The binder covers a surface built from a glycine-rich loop, two neighbouring helices and nearby loops on the molybdenum cofactor carrier of Polarella glacialis. It is an 85-residue minibinder. All structures and binding outcomes here come from computation, not measurement.

Target sequence: MAATASTYVVKVVSGGQTGADRAGLDAALQLGMPCGGWCPAGRKANDGPLDARYPLQETPSAGYAERNEWNVRDSDGTVLLVWEQLMPGGGTALTEKFAKQLGRPCLVLDVAVVEDRAQAAVTLAEWCKAQSVRVLNVAGPSEDPKSPVYAPSLQVLLAALSGTA

Starting binder: RRRELLEYYRRLLSFFQDAEVEGLPGEVTGEFEGPGGPRRLTLRNFPREDLDELANVDHVEPDEDVPDDASPEEVLRRILERRRR

Predicted complex (target, then binder):
Amino acid sequence: MAATASTYVVKVVSGGQTGADRAGLDAALQLGMPCGGWCPAGRKANDGPLDARYPLQETPSAGYAERNEWNVRDSDGTVLLVWEQLMPGGGTALTEKFAKQLGRPCLVLDVAVVEDRAQAAVTLAEWCKAQSVRVLNVAGPSEDPKSPVYAPSLQVLLAALSGTA
Amino acid sequence: RRRELLEYYRRLLSFFQDAEVEGLPGEVTGEFEGPGGPRRLTLRNFPREDLDELANVDHVEPDEDVPDDASPEEVLRRILERRRR
């Protein structure tokens, strides 16, 4: 049974990539919460051009870095939903760097351990309120069989954004 | 060792996030923290599209076919080739 959005956050943005990004968009859609964000020109993602149901705008370039930065810039804070740890290199680390450079709050949450997900949702909800995050940027690695972040990220986000953490 | 090679790949990918485009077209220069410690590294012949892709690689696996003495350029090109197949 889908919960009505009852959280401090009023909108989710993401880059639309598989994995953590997609979980952000799908959580918002499931909860009836506004979502958006920037995607690369061509609506690029690992599983093909983004489905039209995702209301993302295209950056001028087809590169991923520009849209990572613009999503940080155009949000109040960024959560990075990672598998075990934030790895050096890659788009997730780049997004953290942009958050630091732009002076935006950034939270890293591991979603790999089932027993920790309830607390991760509480931590996210409390962090959003503490940092005055109304527009939440959701980022993290793309989906991979060795680090399947989509479903755990969706679980954590649904709990955090519905107020049932 | 696979873990050490993976760590080297991740450091090399991280290099592109801090590096600056200087001098000739297709060149990138920056500080690189390699196995022997930090050094300045200049990479050549990387079009803008390749640089953008490398800066956003989330997942990488060691390539056991890579020679022990392969240049950073060769390692990075192999990463791109695997992603594009």
């Amino acid at each position: 049974m889908a919960a009505t959005a009852s959280t401090y956050v009023v909108k989710v943005v993401s880059g639309g990539q598989t994995g953590a990004d997609r979980a952000g968009l799908d959580a918002a859609l499931q909860l009836g919460m506004p979502c958006g964000g920037w995607c690369p020109a061509g609506r690029k993602a690992n599983d093909g051009p983004l489905d039209a149901r995702y209301p993302l705008q295209e950056t001028p370039s087809a590169g991923y870095a520009e849209r990572n930065e613009w999503n940080v810039r155009d949000s109040d804070g960024t959560v990075l939903l990672v598998w075990e740890q934030l790895m050096p290199g890659g788009g997730t680390a780049l997004t953290e760097k942009f958050a630091k450079q732009l002076g935006r709050p950034c939270l890293v949450l591991d979603v790999a351990v089932v027993e920790d997900r309830a607390q991760a949702a509480v931590t996210l909800a409390e962090w959003c309120k503490a940092q005055s995050v109304r527009v939440l940027n959701v980022a993290g690695p793309s989906e991979d069989p060795k680090s399947p972040v989509y479903a755990p990220s969706l679980q954590v986000l649904l709990a955090a954004l519905s107020g049932t953490a | 060792r696979r873990r050490e090679l993976l760590e080297y790949y991740r450091r090399l990918l991280s290099f592109f996030q801090d590096a600056e485009v200087e001098g000739l077209p297709g060149e990138v220069t920056g500080e690189f923290e390699g196995p022997g410690g930090p050094r300045r590294l200049t990479l050549r012949n990387f079009p803008r599209e390749d640089l953008d892709e490398l800066a956003n690689v989330d997942h990488v696996e060691p390539d056991e076919d890579v020679p022990d003495d392969a240049s950073p350029e060769e390692v990075l090109r192999r990463i791109l080739e695997r992603r594009r197949r």

Each trial edits the parent, the best design so far, and its edits are kept only if it beats that parent. Edited positions always belong to the binder.

## Trial 1

Q: In helix 2, D52 rests on target G63, while N56 touches target Y64 and G91 and hydrogen-bonds to N68. Is D52N with N56Q bad news for binding?

A: Yes, predicted binding suffers. No reliable pose emerges, so the lost charge and the longer amide are both suspects.

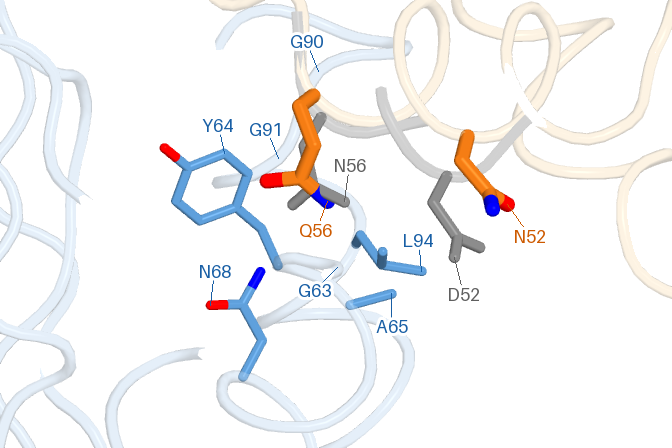
D52N and N56Q near target G63, Y64 and N68, with old side chains gray, new ones orange and target residues blue. Dashes in these pictures mark polar contacts in a single prediction; only those that persist from model to model count as bonds in the text.

## Trial 2

Q: L6 in helix 1 has no steady target contact. Loop residue H59 hydrogen-bonds to target S142 and touches D144. Do L6D and H59D damage binding?

A: They do; predicted binding falls, and the pose is uncertain. Aspartate at 59 might repel target D144, though a charge replacing leucine could also unsettle helix 1.

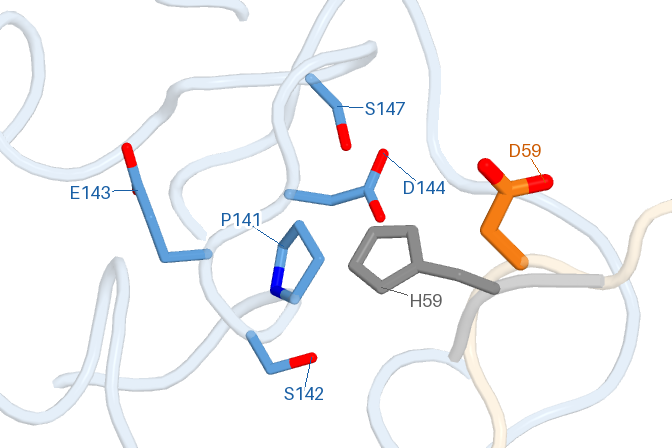
H59D beside target S142, E143 and D144.

## Trial 3

Q: Q17 in helix 1 touches target G89 and L94 and hydrogen-bonds to G90 and K97. Loop residue V57 pairs backbones with target G90. With Q17R and V57F, does the binder hold on differently?

A: Yes, it is predicted to lose hold. The model cannot place it confidently; either larger side chain may crowd the glycine loop.

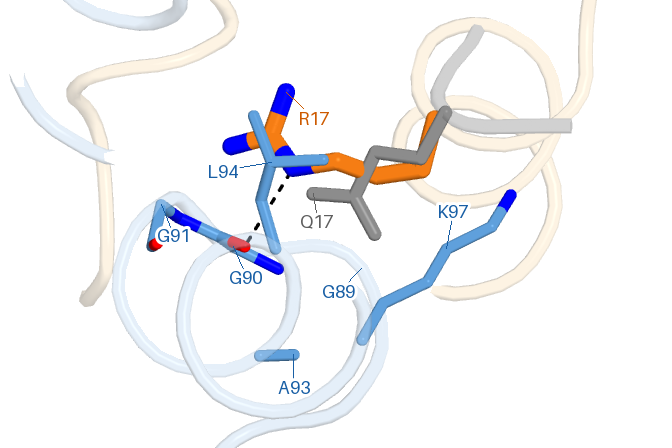
Q17R near target G89, G90, L94 and K97.

## Trial 4

Q: Neither E20 nor V21, both in helix 1, steadily touches the target. Would a variant with E20Y and V21A outcompete the parent?

A: Plausibly yes, by a large predicted margin, and it becomes the parent. Y20 lies against target A65, L94 and F98, and A21 against K97 and F98. Binder S14 gains hydrogen bonds to K97, while a few other contacts shift or disappear. The ring probably covers a hydrophobic patch that glutamate suits poorly, and alanine may let the helices sit closer. The credit belongs to the pair.

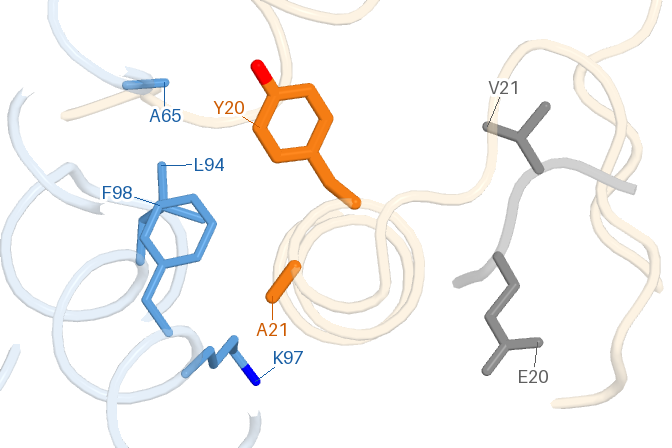
E20Y and V21A by target A65, L94, K97 and F98, with the old binder laid onto the new pose.

## Trial 5

Q: N56 and loop residue D58 now both hydrogen-bond to the backbone of target G91. If N56D and D58S were the only differences, would binding stay the same?

A: No, it is predicted to increase, and both edits carry forward. D56 nestles against target G63 and Y64 and hydrogen-bonds to the backbone of Y64 and A65. S58 only grazes G90 and G91, and Y20 leaves A65. Exposed backbone NH groups at the start of a helix welcome a carboxylate, which may explain the gain, though serine could contribute.

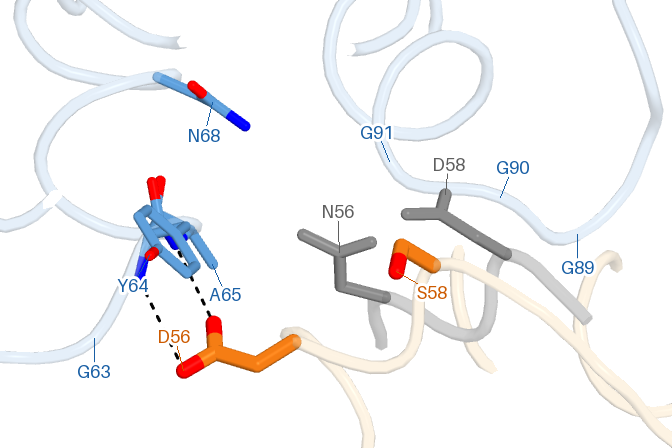
N56D and D58S near target Y64, A65, G90 and G91.

## Trial 6

Q: S14 in helix 1 hydrogen-bonds to target K97 through both backbone and side chain, and S58 brushes the glycine loop. Is S14A with S58D bad news?

A: Yes, predicted binding suffers badly, with no dependable pose. Alanine lacks the hydroxyl that bonds to K97, but the returning aspartate may also be costly.

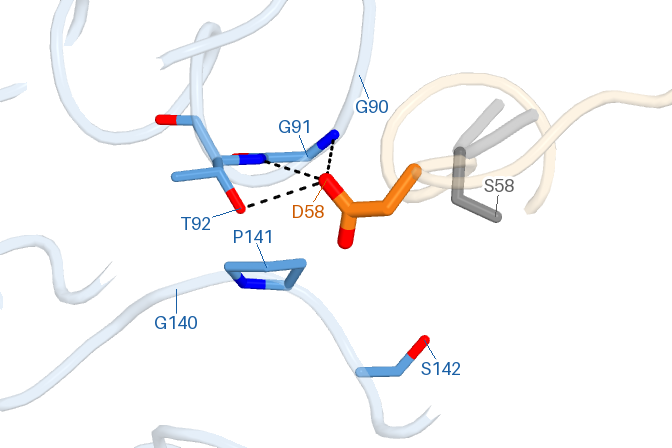
S58D near target G91, T92 and S142.

## Trial 7

Q: Q17 hydrogen-bonds to the backbone of target G89 and G90 and touches L94 and K97; S58 makes little contact. Do Q17T and S58D damage binding?

A: They do; predicted binding declines. T17 keeps the G90 bond but no longer reaches G89. D58 bonds to target T92 and S142, while S14 loses its bonds to K97 and Y20 leaves F98. The new contacts apparently fail to repay the losses along helix 1.

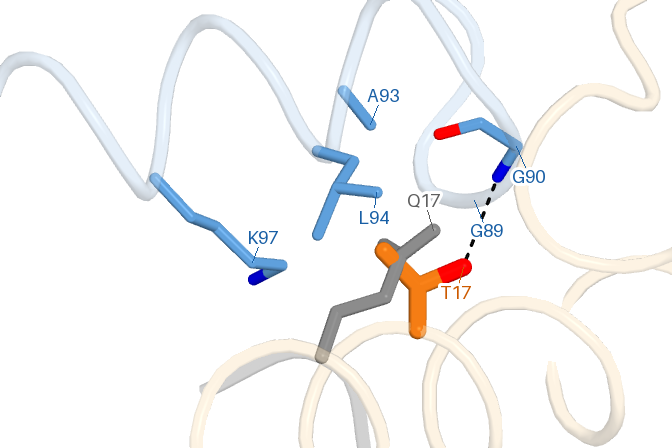
Q17T near target G89, G90, L94 and K97.

## Trial 8

Q: R10 in helix 1 lies across target M87 and P88, and S14 bonds to K97. With R10Y and S14A, does the grip change?

A: Yes, the predicted grip is far weaker, and no clear pose forms. A rigid ring may fit less well than flexible arginine, or the missing serine hydroxyl may be responsible.

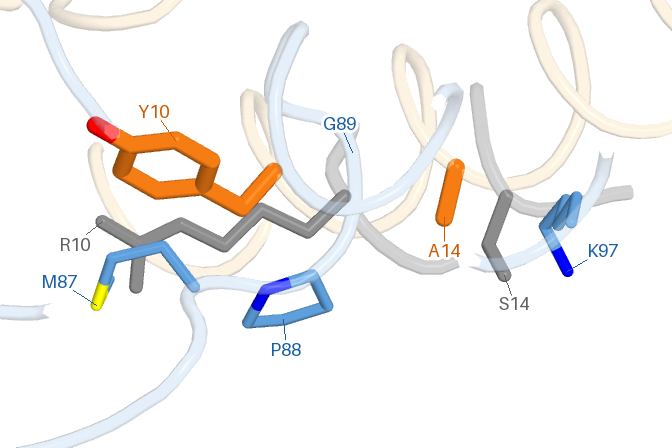
R10Y and S14A by target M87, P88 and K97.

## Trial 9

Q: L12 in helix 1 makes no steady target contact, and S58 skims target G90 and G91. Would L12I with S58D outcompete the parent?

A: No, it is predicted to lose by a wide margin. I12 stays off the target, D58 bonds to target S142, and S14 loses its backbone bond to K97. These small changes do not explain so large a drop.

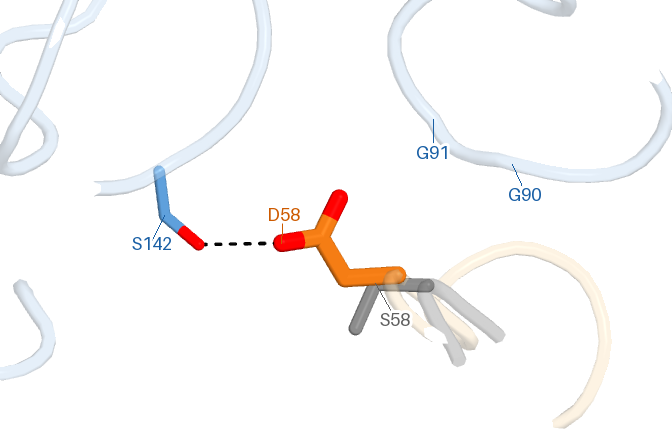
S58D near target G90, G91 and S142.

## Trial 10

Q: L13 in helix 1 rests on target G89, and S58 sits lightly by the same loop. With only L13S and S58Y changed, would binding stay the same?

A: No, it is predicted to decrease sharply, leaving the pose unresolved. Serine gives up nonpolar bulk, and tyrosine may be too large for its site.

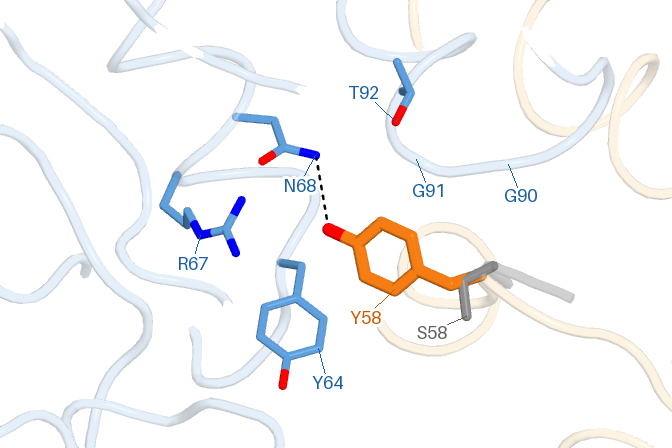
S58Y among target Y64, R67, N68 and G91.

## Trial 11

Q: L13 touches target G89, and E22, also in helix 1, touches target Q101. Is L13I with E22K bad news?

A: Yes, predicted binding suffers greatly. Both new residues keep those contacts, but the S14 backbone bond to K97 and the Q17 bond to G89 vanish. Isoleucine's branching may shift the helix, or lysine may be unwelcome near the target's positive K97.

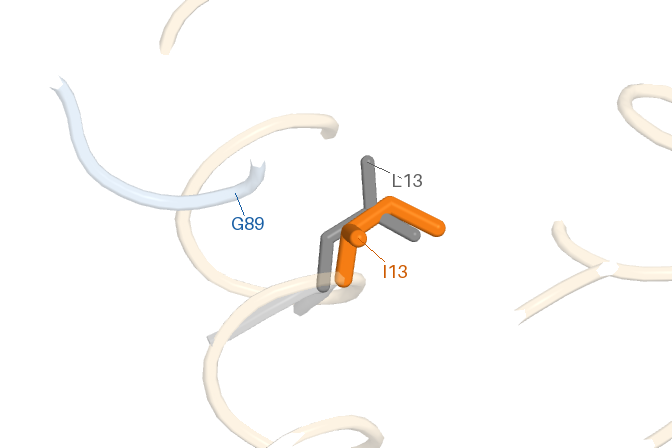
L13I beside target G89.

## Trial 12

Q: Do L13K and E22P, at those same contacts with target G89 and Q101, damage binding?

A: They do, severely in the prediction, and no trustworthy pose remains. Lysine puts charge in a nonpolar residue's place and proline tends to break helices; either could account for it.

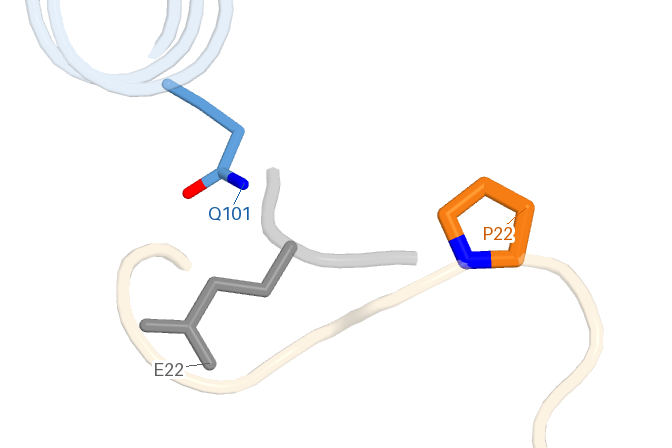
E22P near target Q101, with the variant laid onto the parent's pose.

## Trial 13

Q: Y20 covers target L94 and F98, and D56 bonds to the backbone of target Y64 and A65. With Y20V and D56N, does the binder hold on differently?

A: Yes, its predicted hold weakens dramatically, and its placement is uncertain. Valine probably cannot span the patch, and neutral asparagine should attract backbone NH groups less strongly.

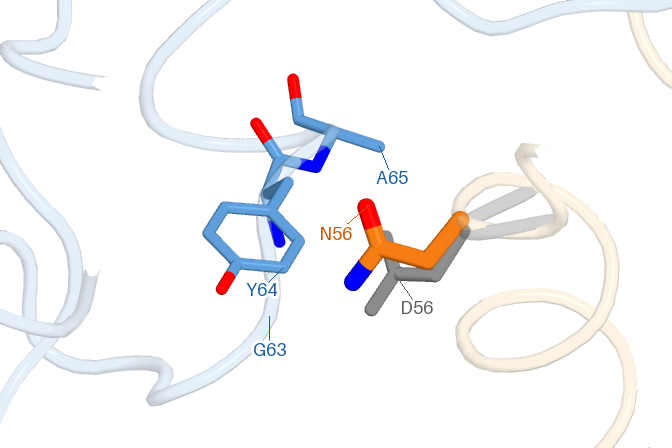
D56N by target G63, Y64 and A65, with the variant laid onto the parent's pose.

## Trial 14

Q: E33 in strand 1 has no steady target contact, and V57 only skirts target G89 to G91. Would E33R with V57F outcompete the parent?

A: No, it is expected to lose heavily. R33 stays off the target, F57 pairs backbones with G91, and Y20 regains A65. The contacts offer no explanation for the loss.

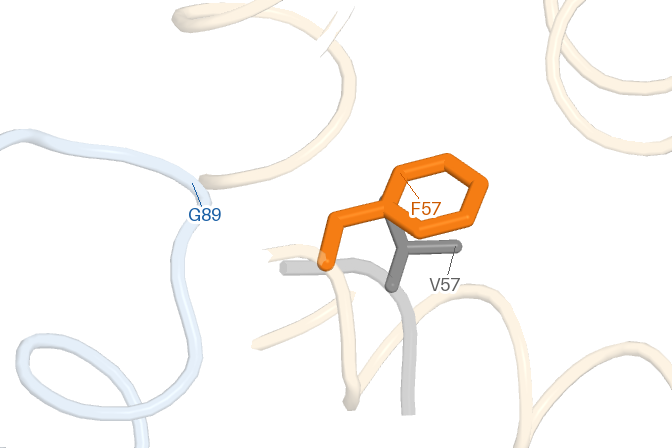
V57F near target G89.

## Trial 15

Q: Y20 meets target L94 and F98, while S58 hardly meets the glycine loop. With only Y20M and S58D changed, would binding stay the same?

A: No, it is predicted to fall steeply. M20 keeps L94 but misses F98. D58 bonds to target G91 and T92, and a few contacts appear elsewhere, but R10 leaves P88 and S14 releases K97. Losing the ring or pulling on the loop may unseat helix 1.

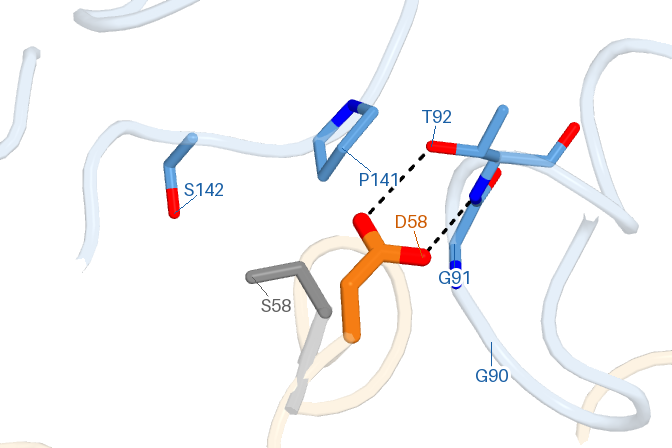
S58D by target G91, T92 and P141, with the old binder laid onto the new pose.

## Trial 16

Q: D56 bonds to the backbone of target Y64 and A65, and S58 grazes G90 and G91. Is D56Q with S58D bad news?

A: Yes, predicted binding is far worse. Q56 merely brushes Y64 and A65, and D58 brushes G90. A longer, neutral side chain seems unable to reproduce the bonds of D56, though S58D shares the suspicion.

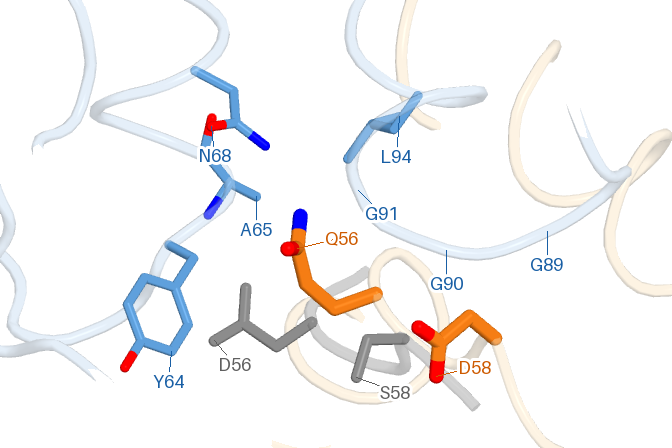
D56Q and S58D near target Y64, A65 and G90.

## Trial 17

Q: S14 bonds to target K97, and V57 lies loosely beside the glycine loop. Do S14G and V57F damage binding?

A: They do; predicted binding drops a long way. G14 scarcely reaches K97, F57 only skims G90 and G91, and R10 leaves target M87. Glycine removes the hydroxyl and may loosen the helix, while the added ring finds no evident partner.

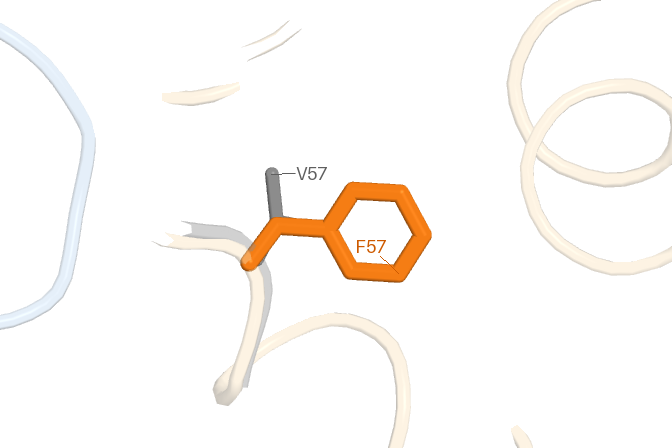
V57F, with no target residue close enough to be drawn.

## What the target wants

The best design comes from trial 5. It carries E20Y, V21A, N56D and D58S, has a confidently modelled interface, and is predicted to bind far better than the start.

Final binder: RRRELLEYYRRLLSFFQDAYAEGLPGEVTGEFEGPGGPRRLTLRNFPREDLDELADVSHVEPDEDVPDDASPEEVLRRILERRRR

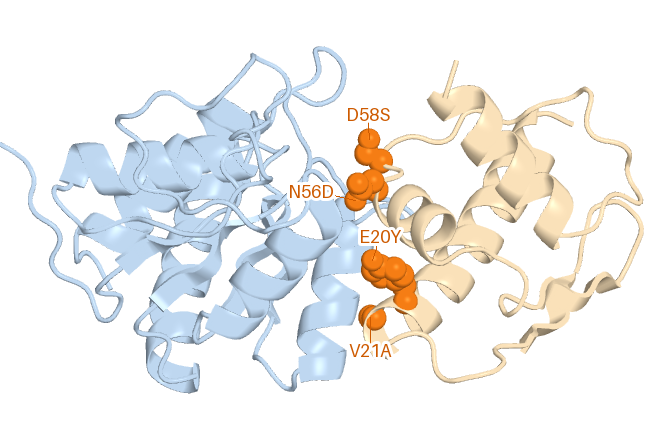
The final complex, with the target pale blue, the binder pale orange and side chains that differ from the start as orange spheres.

Because every trial pairs two edits, preferences at single positions are inferences. The predictions favor helix 1 as the main contact, with an aromatic ring at binder position 20 over target L94 and F98, and a small residue at 21 against K97 and F98. Target K97 takes hydrogen bonds from S14 and a salt bridge from D18. Q17 offers an amide to the backbone of target G89 and G90, L13 gives G89 nonpolar cover, R10 lies over M87 and P88, and E22 meets Q101. On helix 2, the predictions favor a short carboxylate at 56, facing the backbone of target Y64 and A65.

They disfavor variants that lose the ring at 20, the hydroxyl at 14 or the charge at 56, or that replace L13. Beside the glycine loop, they favor valine at 57 and serine at 58 over aromatic rings, and serine over aspartate at 58, even when aspartate adds hydrogen bonds.